# Reshaping a minibinder against a Kazal-like domain-containing protein

The surface this binder covers is made of strands and loops, with positively charged arginines lying beside small hydrophobic valines and a histidine-glycine loop. It belongs to a Kazal-like domain-containing protein from Phyllobacteriaceae.

Target sequence: MQYQPVCARRGGDRQTFANACLAEREGYRIVRDGPCRDGGGGGGGGEPTFCTREYAPVCARRHGQVRTFPNACEARAADYRVVGDGPC

Starting binder, a helical design of 91 residues: QNFSKKTLNHLLKADQDFYNYIKDYIDPEIQDEAYDFLDDAFDRFVANGGKTKPKPKPKLKLKKGGLTFEELEYLFEAYMSEALREALAAA

Predicted starting complex, target first:
């Protein structure tokens, strides 16, 4: 039995699939191993993403949008890529 | 890779402007993939200190939905190289 859940996104939809093959069949891009964990706009059932509450702000970007996140974990949970330490 | 914060912010603005510039030329069915590709291109540009390899200029088809990833990469690198030149000239 190959139950290896992944969190995957397609545009603004983010949900947990039972495995990578199912996500890819539906046109979703896998964004992390394991179920979706954040409270963001994803639809799938899974544990929320747990990030530490450490305040170590980062500047991050995604698809031409630039944001300051409270820490790198939060940036990655939102599918943003860190470009530098500290706020933008 | 070690751009000043002022230079990096200029590049980030140029990156945002580039997405707005080319969005209509990307096939909507592959838009997320194209945008992910551009995110990777930005990372490579910054990691290499803004140095890009000379590439043959592709024959561009500037019609809606018609850009290939090769054309997209060429345009992005040219656009960002000019933005970097502008940022350094203003220093």

All structures and effects on binding described here are computed predictions, not measurements. Each candidate is built on, and compared with, the template: the best design so far.

## Candidate 1: Y19F

Y19F, in helix 1, outperforms the starting design in silico. Both rings rest against target H63 and G64, so the contacts do not explain the gain, although losing the hydroxyl may make the ring easier to bury. F19 enters the template.

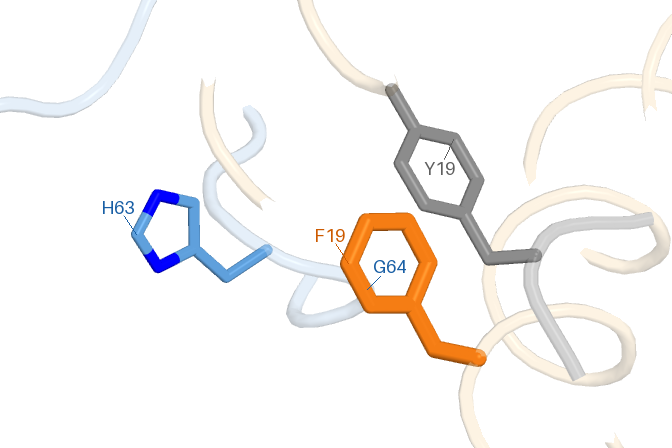
Y19F beside target H63 and G64, with the old side chain in gray, the new one in orange and target residues in blue. Throughout, dashed lines are the polar contacts of just the one model drawn; only those that persist from model to model count as bonds in the text.

## Candidate 2: D15E/D36Y

D15E/D36Y ranks higher than the template. In helix 1, D15 only grazes target R61 and G64, whereas the longer glutamate lies against both and forms a salt bridge with R61. In helix 2, D36 hydrogen-bonds to target H63. Tyrosine reaches further, contacting target R9, H63 and D79 and hydrogen-bonding to R62 and D79. Binder D39 also gains a hydrogen bond to target H63. Either substitution could be responsible, and both are kept.

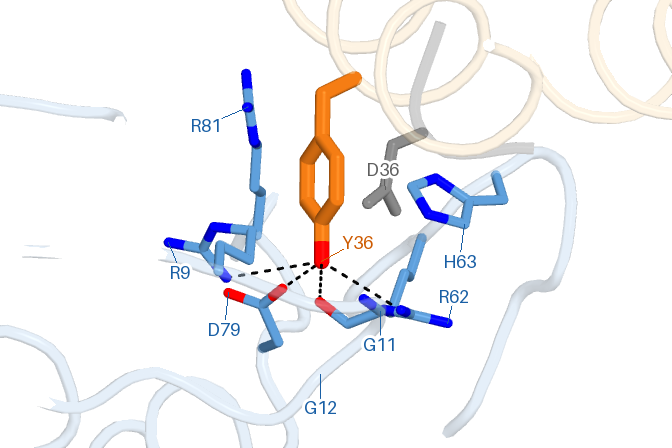
D36Y among target R9, R62, H63 and D79.

## Candidate 3: L8R

L8R, in helix 1, ranks about level with the template. Both side chains touch target V83, suggesting that arginine's hydrocarbon stem can stand in for leucine. L8 stays.

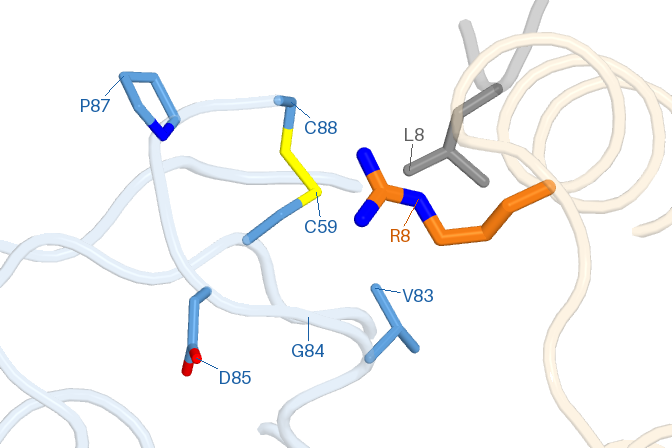
L8R near target V83, P87 and C88.

## Candidate 4: D40Q

D40Q, in helix 2, is computed to be favorable. The salt bridge to target R81 gives way to a glancing contact, and the interface changes elsewhere. Target R9 gains a backbone hydrogen bond with binder E29 and a salt bridge with binder E33, while binder D32 meets target V31. Binder Y36 loses its packing against target H63 and its hydrogen bonds to R62 and D79. Giving up the salt bridge may let the helix settle into a better position. Q40 is carried forward.

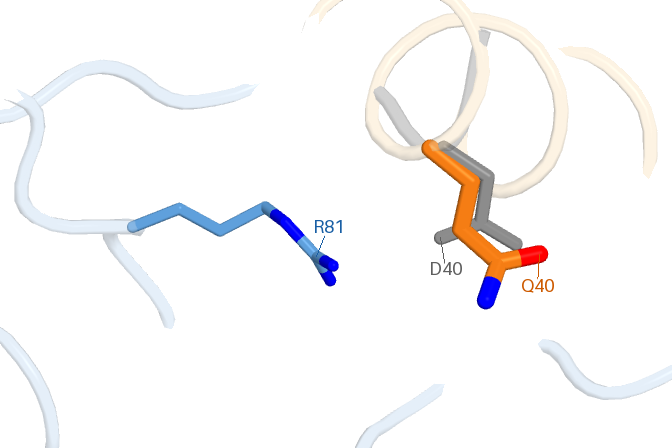
D40Q near target R81, with the old binder laid onto the new pose.

## Candidate 5: E33N/Y35K

E33N/Y35K, both in helix 2, ranks far lower. In the template, E33 pairs with target R9 and touches R29 and V31, while binder Y35 leans on target H63. The candidate cannot be placed reliably, so its contacts are unknown. Removing an acid and adding a base probably suits this arginine-rich surface poorly. Neither is kept.

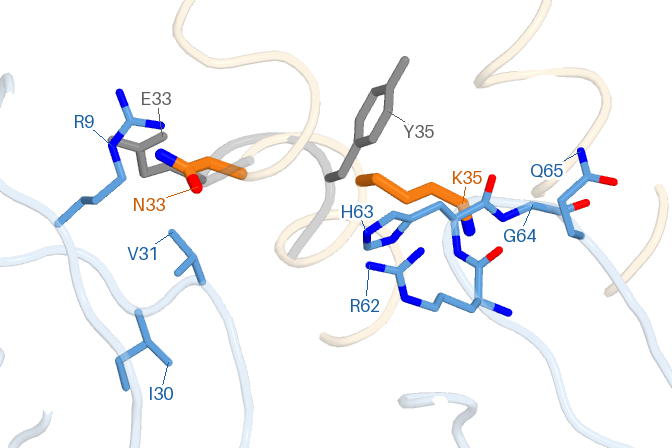
E33N/Y35K laid onto the earlier pose, near target R9, V31 and H63.

## Candidate 6: Q16D/E29N

Q16D/E29N underperforms by a wide margin in silico and is dropped. Q16, in helix 1, hydrogen-bonds to the backbone of target G64, and binder loop residue E29 makes a backbone hydrogen bond to target R9. No dependable pose emerges. Aspartate cannot donate a hydrogen bond as glutamine does, and asparagine removes a charge near an arginine, so either could be at fault.

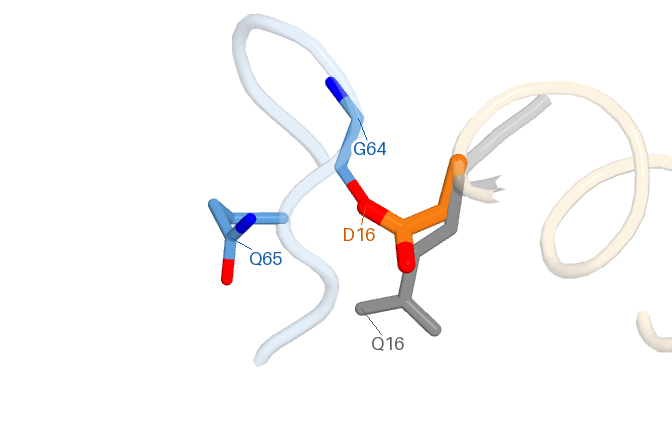
Q16D laid onto the earlier pose, beside target G64 and Q65.

## Candidate 7: K5R/Y36D

K5R/Y36D is computed to be strongly unfavorable. K5, in helix 1, hydrogen-bonds to the backbone of target P87. Binder Y36 now lies along target I30, V31, R32 and D33, hydrogen-bonding to the last. The candidate's placement is uncertain. The starting design accommodates aspartate at 36, but the rearranged interface may depend on the ring, or arginine may fit position 5 poorly. The template stands.

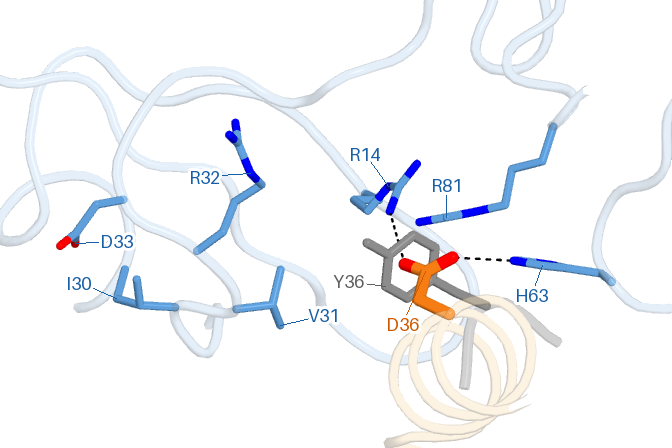
Y36D beside target I30, V31, R32 and D33.

## Candidate 8: Q31K/S81A

Q31K/S81A outperforms the template in silico. Neither position 31 in helix 2 nor position 81 in helix 3 touches the target consistently, before or after, so contacts offer no explanation. Alanine favors helices more than serine does and might steady the fold, but its effect is not isolated. Both join the template.

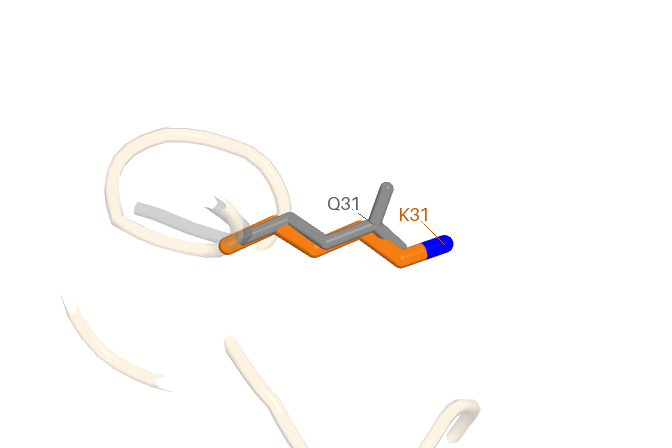
Q31K, with no target residue close enough to be drawn.

## Candidate 9: F69D

F69D, in helix 3, leaves the ranking essentially unchanged. Phenylalanine rests against target R29, and aspartate forms a salt bridge with it instead. Arginine can partner either a ring or an acid, and here the trade appears even. F69 remains.

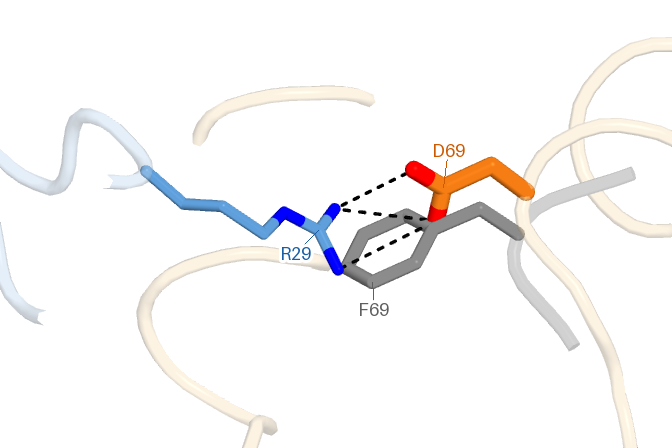
F69D beside target R29.

## Candidate 10: K5V/D43E

With K5V/D43E, the design ranks much lower. Valine cannot reproduce the lysine's hydrogen bond to target P87. D43, in helix 2, forms salt bridges with target R61 and R81, and an extra methylene may push its charge out of register. With paired substitutions and no trustworthy pose, the cause stays open. Both are discarded.

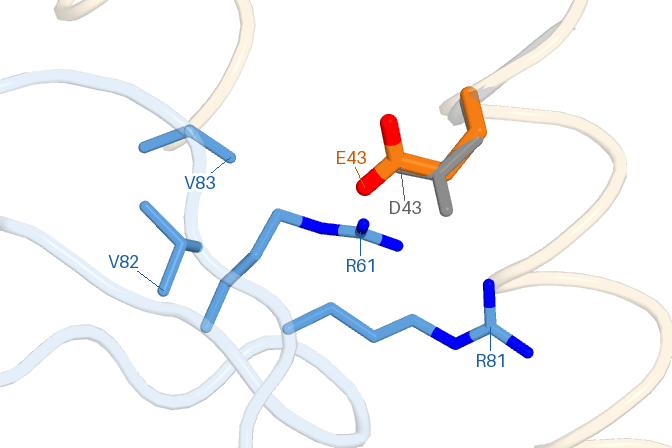
D43E laid onto the earlier pose, near target R61 and R81.

## Candidate 11: D39N

D39N, in helix 2, underperforms severely in silico. D39 forms a salt bridge and a backbone hydrogen bond with target R61, hydrogen-bonds to the side chain and backbone of H63, and touches R81. Asparagine is almost the same shape yet yields no reliable pose, which points to the negative charge as the important feature. D39 is retained.

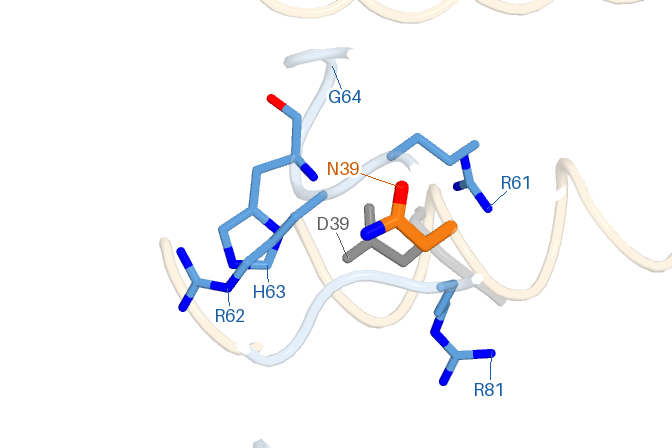
D39N laid onto the earlier pose, among target R61, H63 and R81.

## Candidate 12: Y36V

Y36V ranks far below the template and is set aside. Tyrosine covers the target strand from I30 to D33, whereas the valine candidate has no well-defined placement. Valine is short, has no hydroxyl to offer target D33 and is less suited to a helix, any of which may contribute.

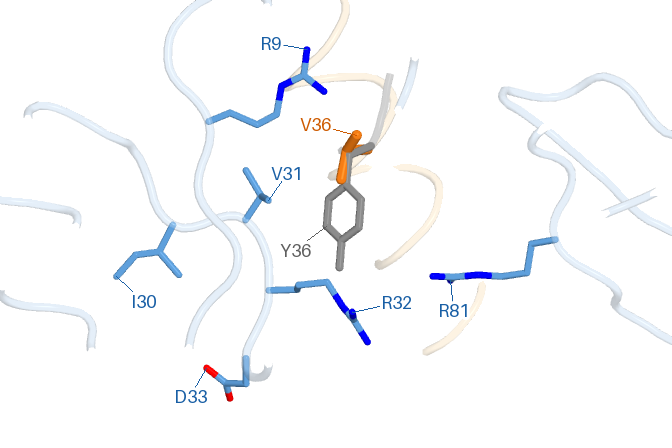
Y36V near target I30, V31, R32 and D33.

## Candidate 13: L8P/L12D

L8P/L12D, both in helix 1, is computed to be highly unfavorable. Both leucines contact target V83, and L12 also meets target R61 and V66. The new contacts cannot be assigned. Proline may distort the helix, and aspartate would put a charge against hydrophobic valines. The leucines stay.

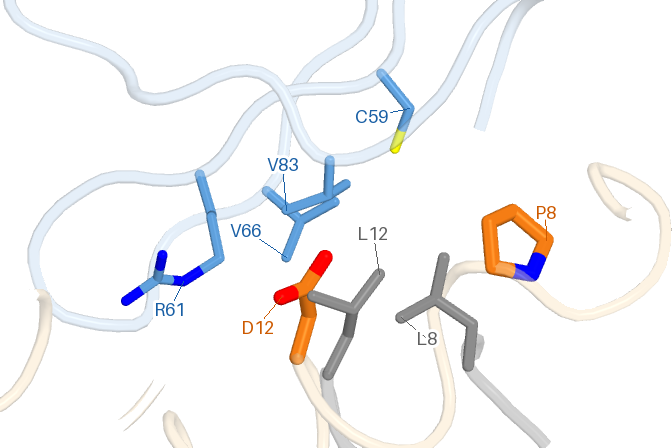
L8P/L12D laid onto the earlier pose, near target R61, V66 and V83.

## Candidate 14: L12R/F42W

L12R/F42W ranks much lower and is not adopted. Binder L12 sits against target R61, V66 and V83, and binder F42, in helix 2, also flanks R61. No convincing complex is predicted. A new arginine could repel target R61, while tryptophan could crowd it.

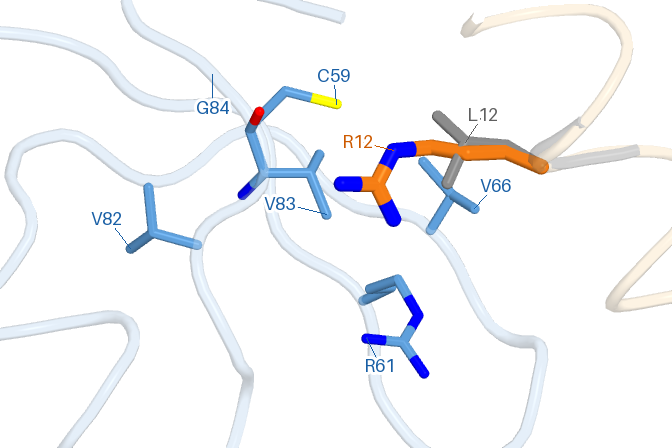
L12R laid onto the earlier pose, facing target R61, V66 and V83.

## Candidate 15: F19Y/Y36W

F19Y/Y36W heavily underperforms the template in silico. F19Y reverses the earlier favorable substitution beside target H63 and G64. Tryptophan keeps position 36 aromatic, but its bulk and lack of a hydroxyl may not suit the target strand from I30 to D33. The pose is too uncertain to tell, and neither substitution is kept.

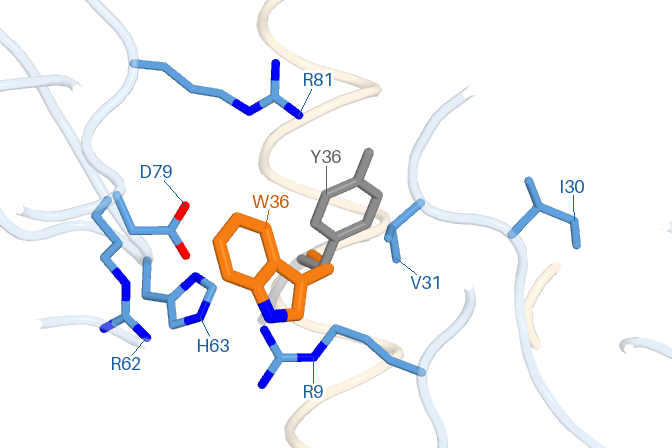
Y36W near target R9, I30, V31 and H63.

## Candidate 16: L12Q/D39N

L12Q/D39N is computed to be very unfavorable and is dropped. It makes the side chain facing target V66 and V83 polar and removes a charge paired with target R61, leaving the placement unresolved. Because D39N alone causes a large drop, this says little about glutamine at 12.

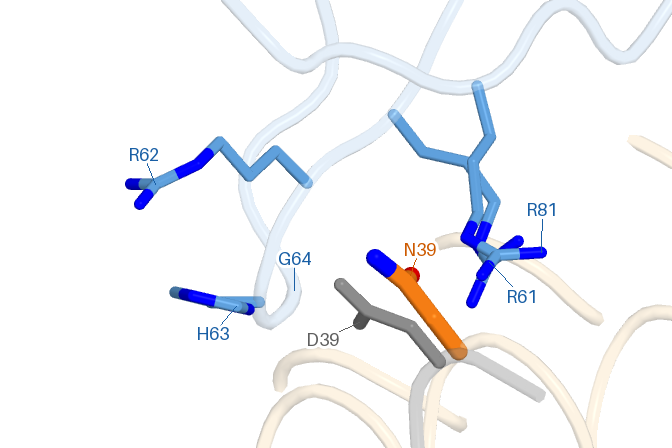
D39N laid onto the earlier pose, beside target R61, H63 and G64.

## Candidate 17: E33D

E33D ranks far lower than the template. Binder E33 spans target R9, R29 and V31, with a salt bridge to R9. Aspartate preserves the charge but gives no dependable pose, suggesting that glutamate's reach, or its greater preference for helices, matters. E33 stays.

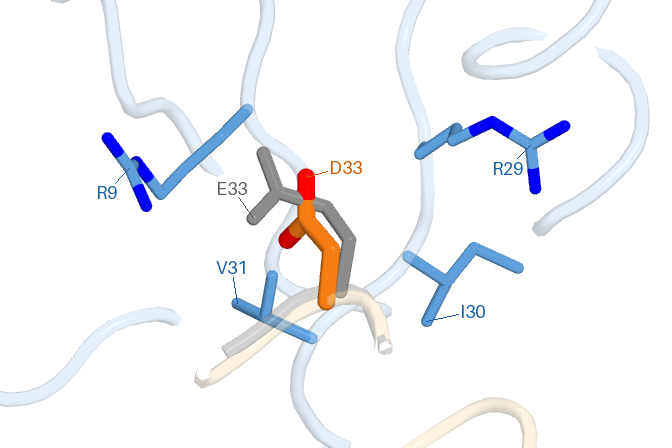
E33D laid onto the earlier pose, near target R9, R29 and V31.

## Candidate 18: K5I/F69W

In silico, K5I/F69W underperforms greatly, and it is not kept. Isoleucine's side chain cannot hydrogen-bond to target P87, and tryptophan enlarges the ring beside target R29. The new contacts are undetermined. Position 69 tolerates aspartate, which casts some suspicion on K5I, but added bulk could be harmful too.

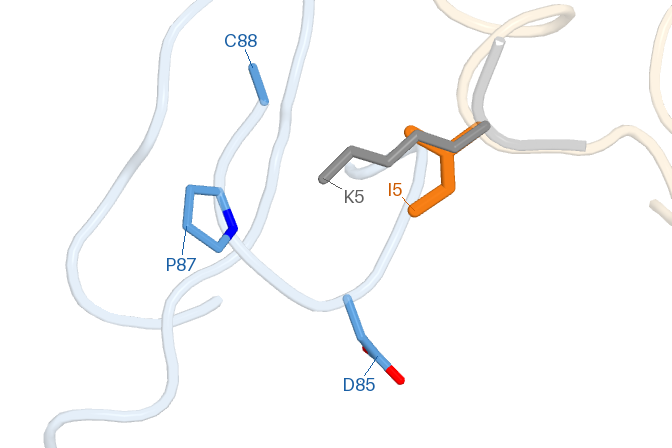
K5I laid onto the earlier pose, near target D85, P87 and C88.

## The resulting design: D15E/Y19F/Q31K/D36Y/D40Q/S81A

Candidate 8 is the best overall. It ranks far higher than the starting design, and its interface is predicted with confidence.

Final sequence: QNFSKKTLNHLLKAEQDFFNYIKDYIDPEIKDEAYYFLDQAFDRFVANGGKTKPKPKPKLKLKKGGLTFEELEYLFEAYMAEALREALAAA

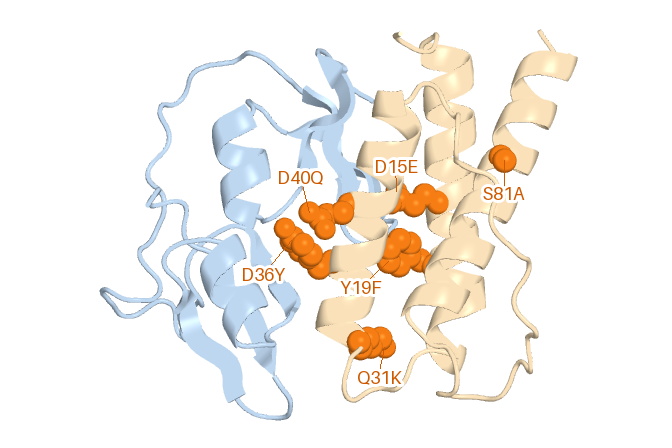
The final complex, with the target in pale blue, the binder in pale orange and side chains that differ from the start as orange spheres.

## What the predictions favor against this target

The predictions favor acids of suitable length facing the target's arginines. Single substitutions give the firmest evidence: binder D39 appears to need its charge beside target R61 and H63, and binder E33 its length beside target R9. Binder E15 and D43 also pair with target R61, although neither is tested alone. Not every salt bridge helps, since glutamine outranks aspartate at binder position 40.

Around these charges, the favored binder has phenylalanine at 19 against target H63 and G64, tyrosine at 36 along target I30 to D33, and leucine at 12 over target V66 and V83. Binder K5 reaches the backbone of target P87. Support for K5 and L12 comes only from paired substitutions, as does that for K31 and A81 away from the interface. Binder positions 8 and 69 have some latitude, accepting arginine and aspartate respectively.

On the binder, the predictions argue against neutralizing D39, shortening E33 or shrinking Y36. More tentatively, they disfavor replacing K5, putting a charge at 12, introducing proline into helix 1 or enlarging interface rings to tryptophan.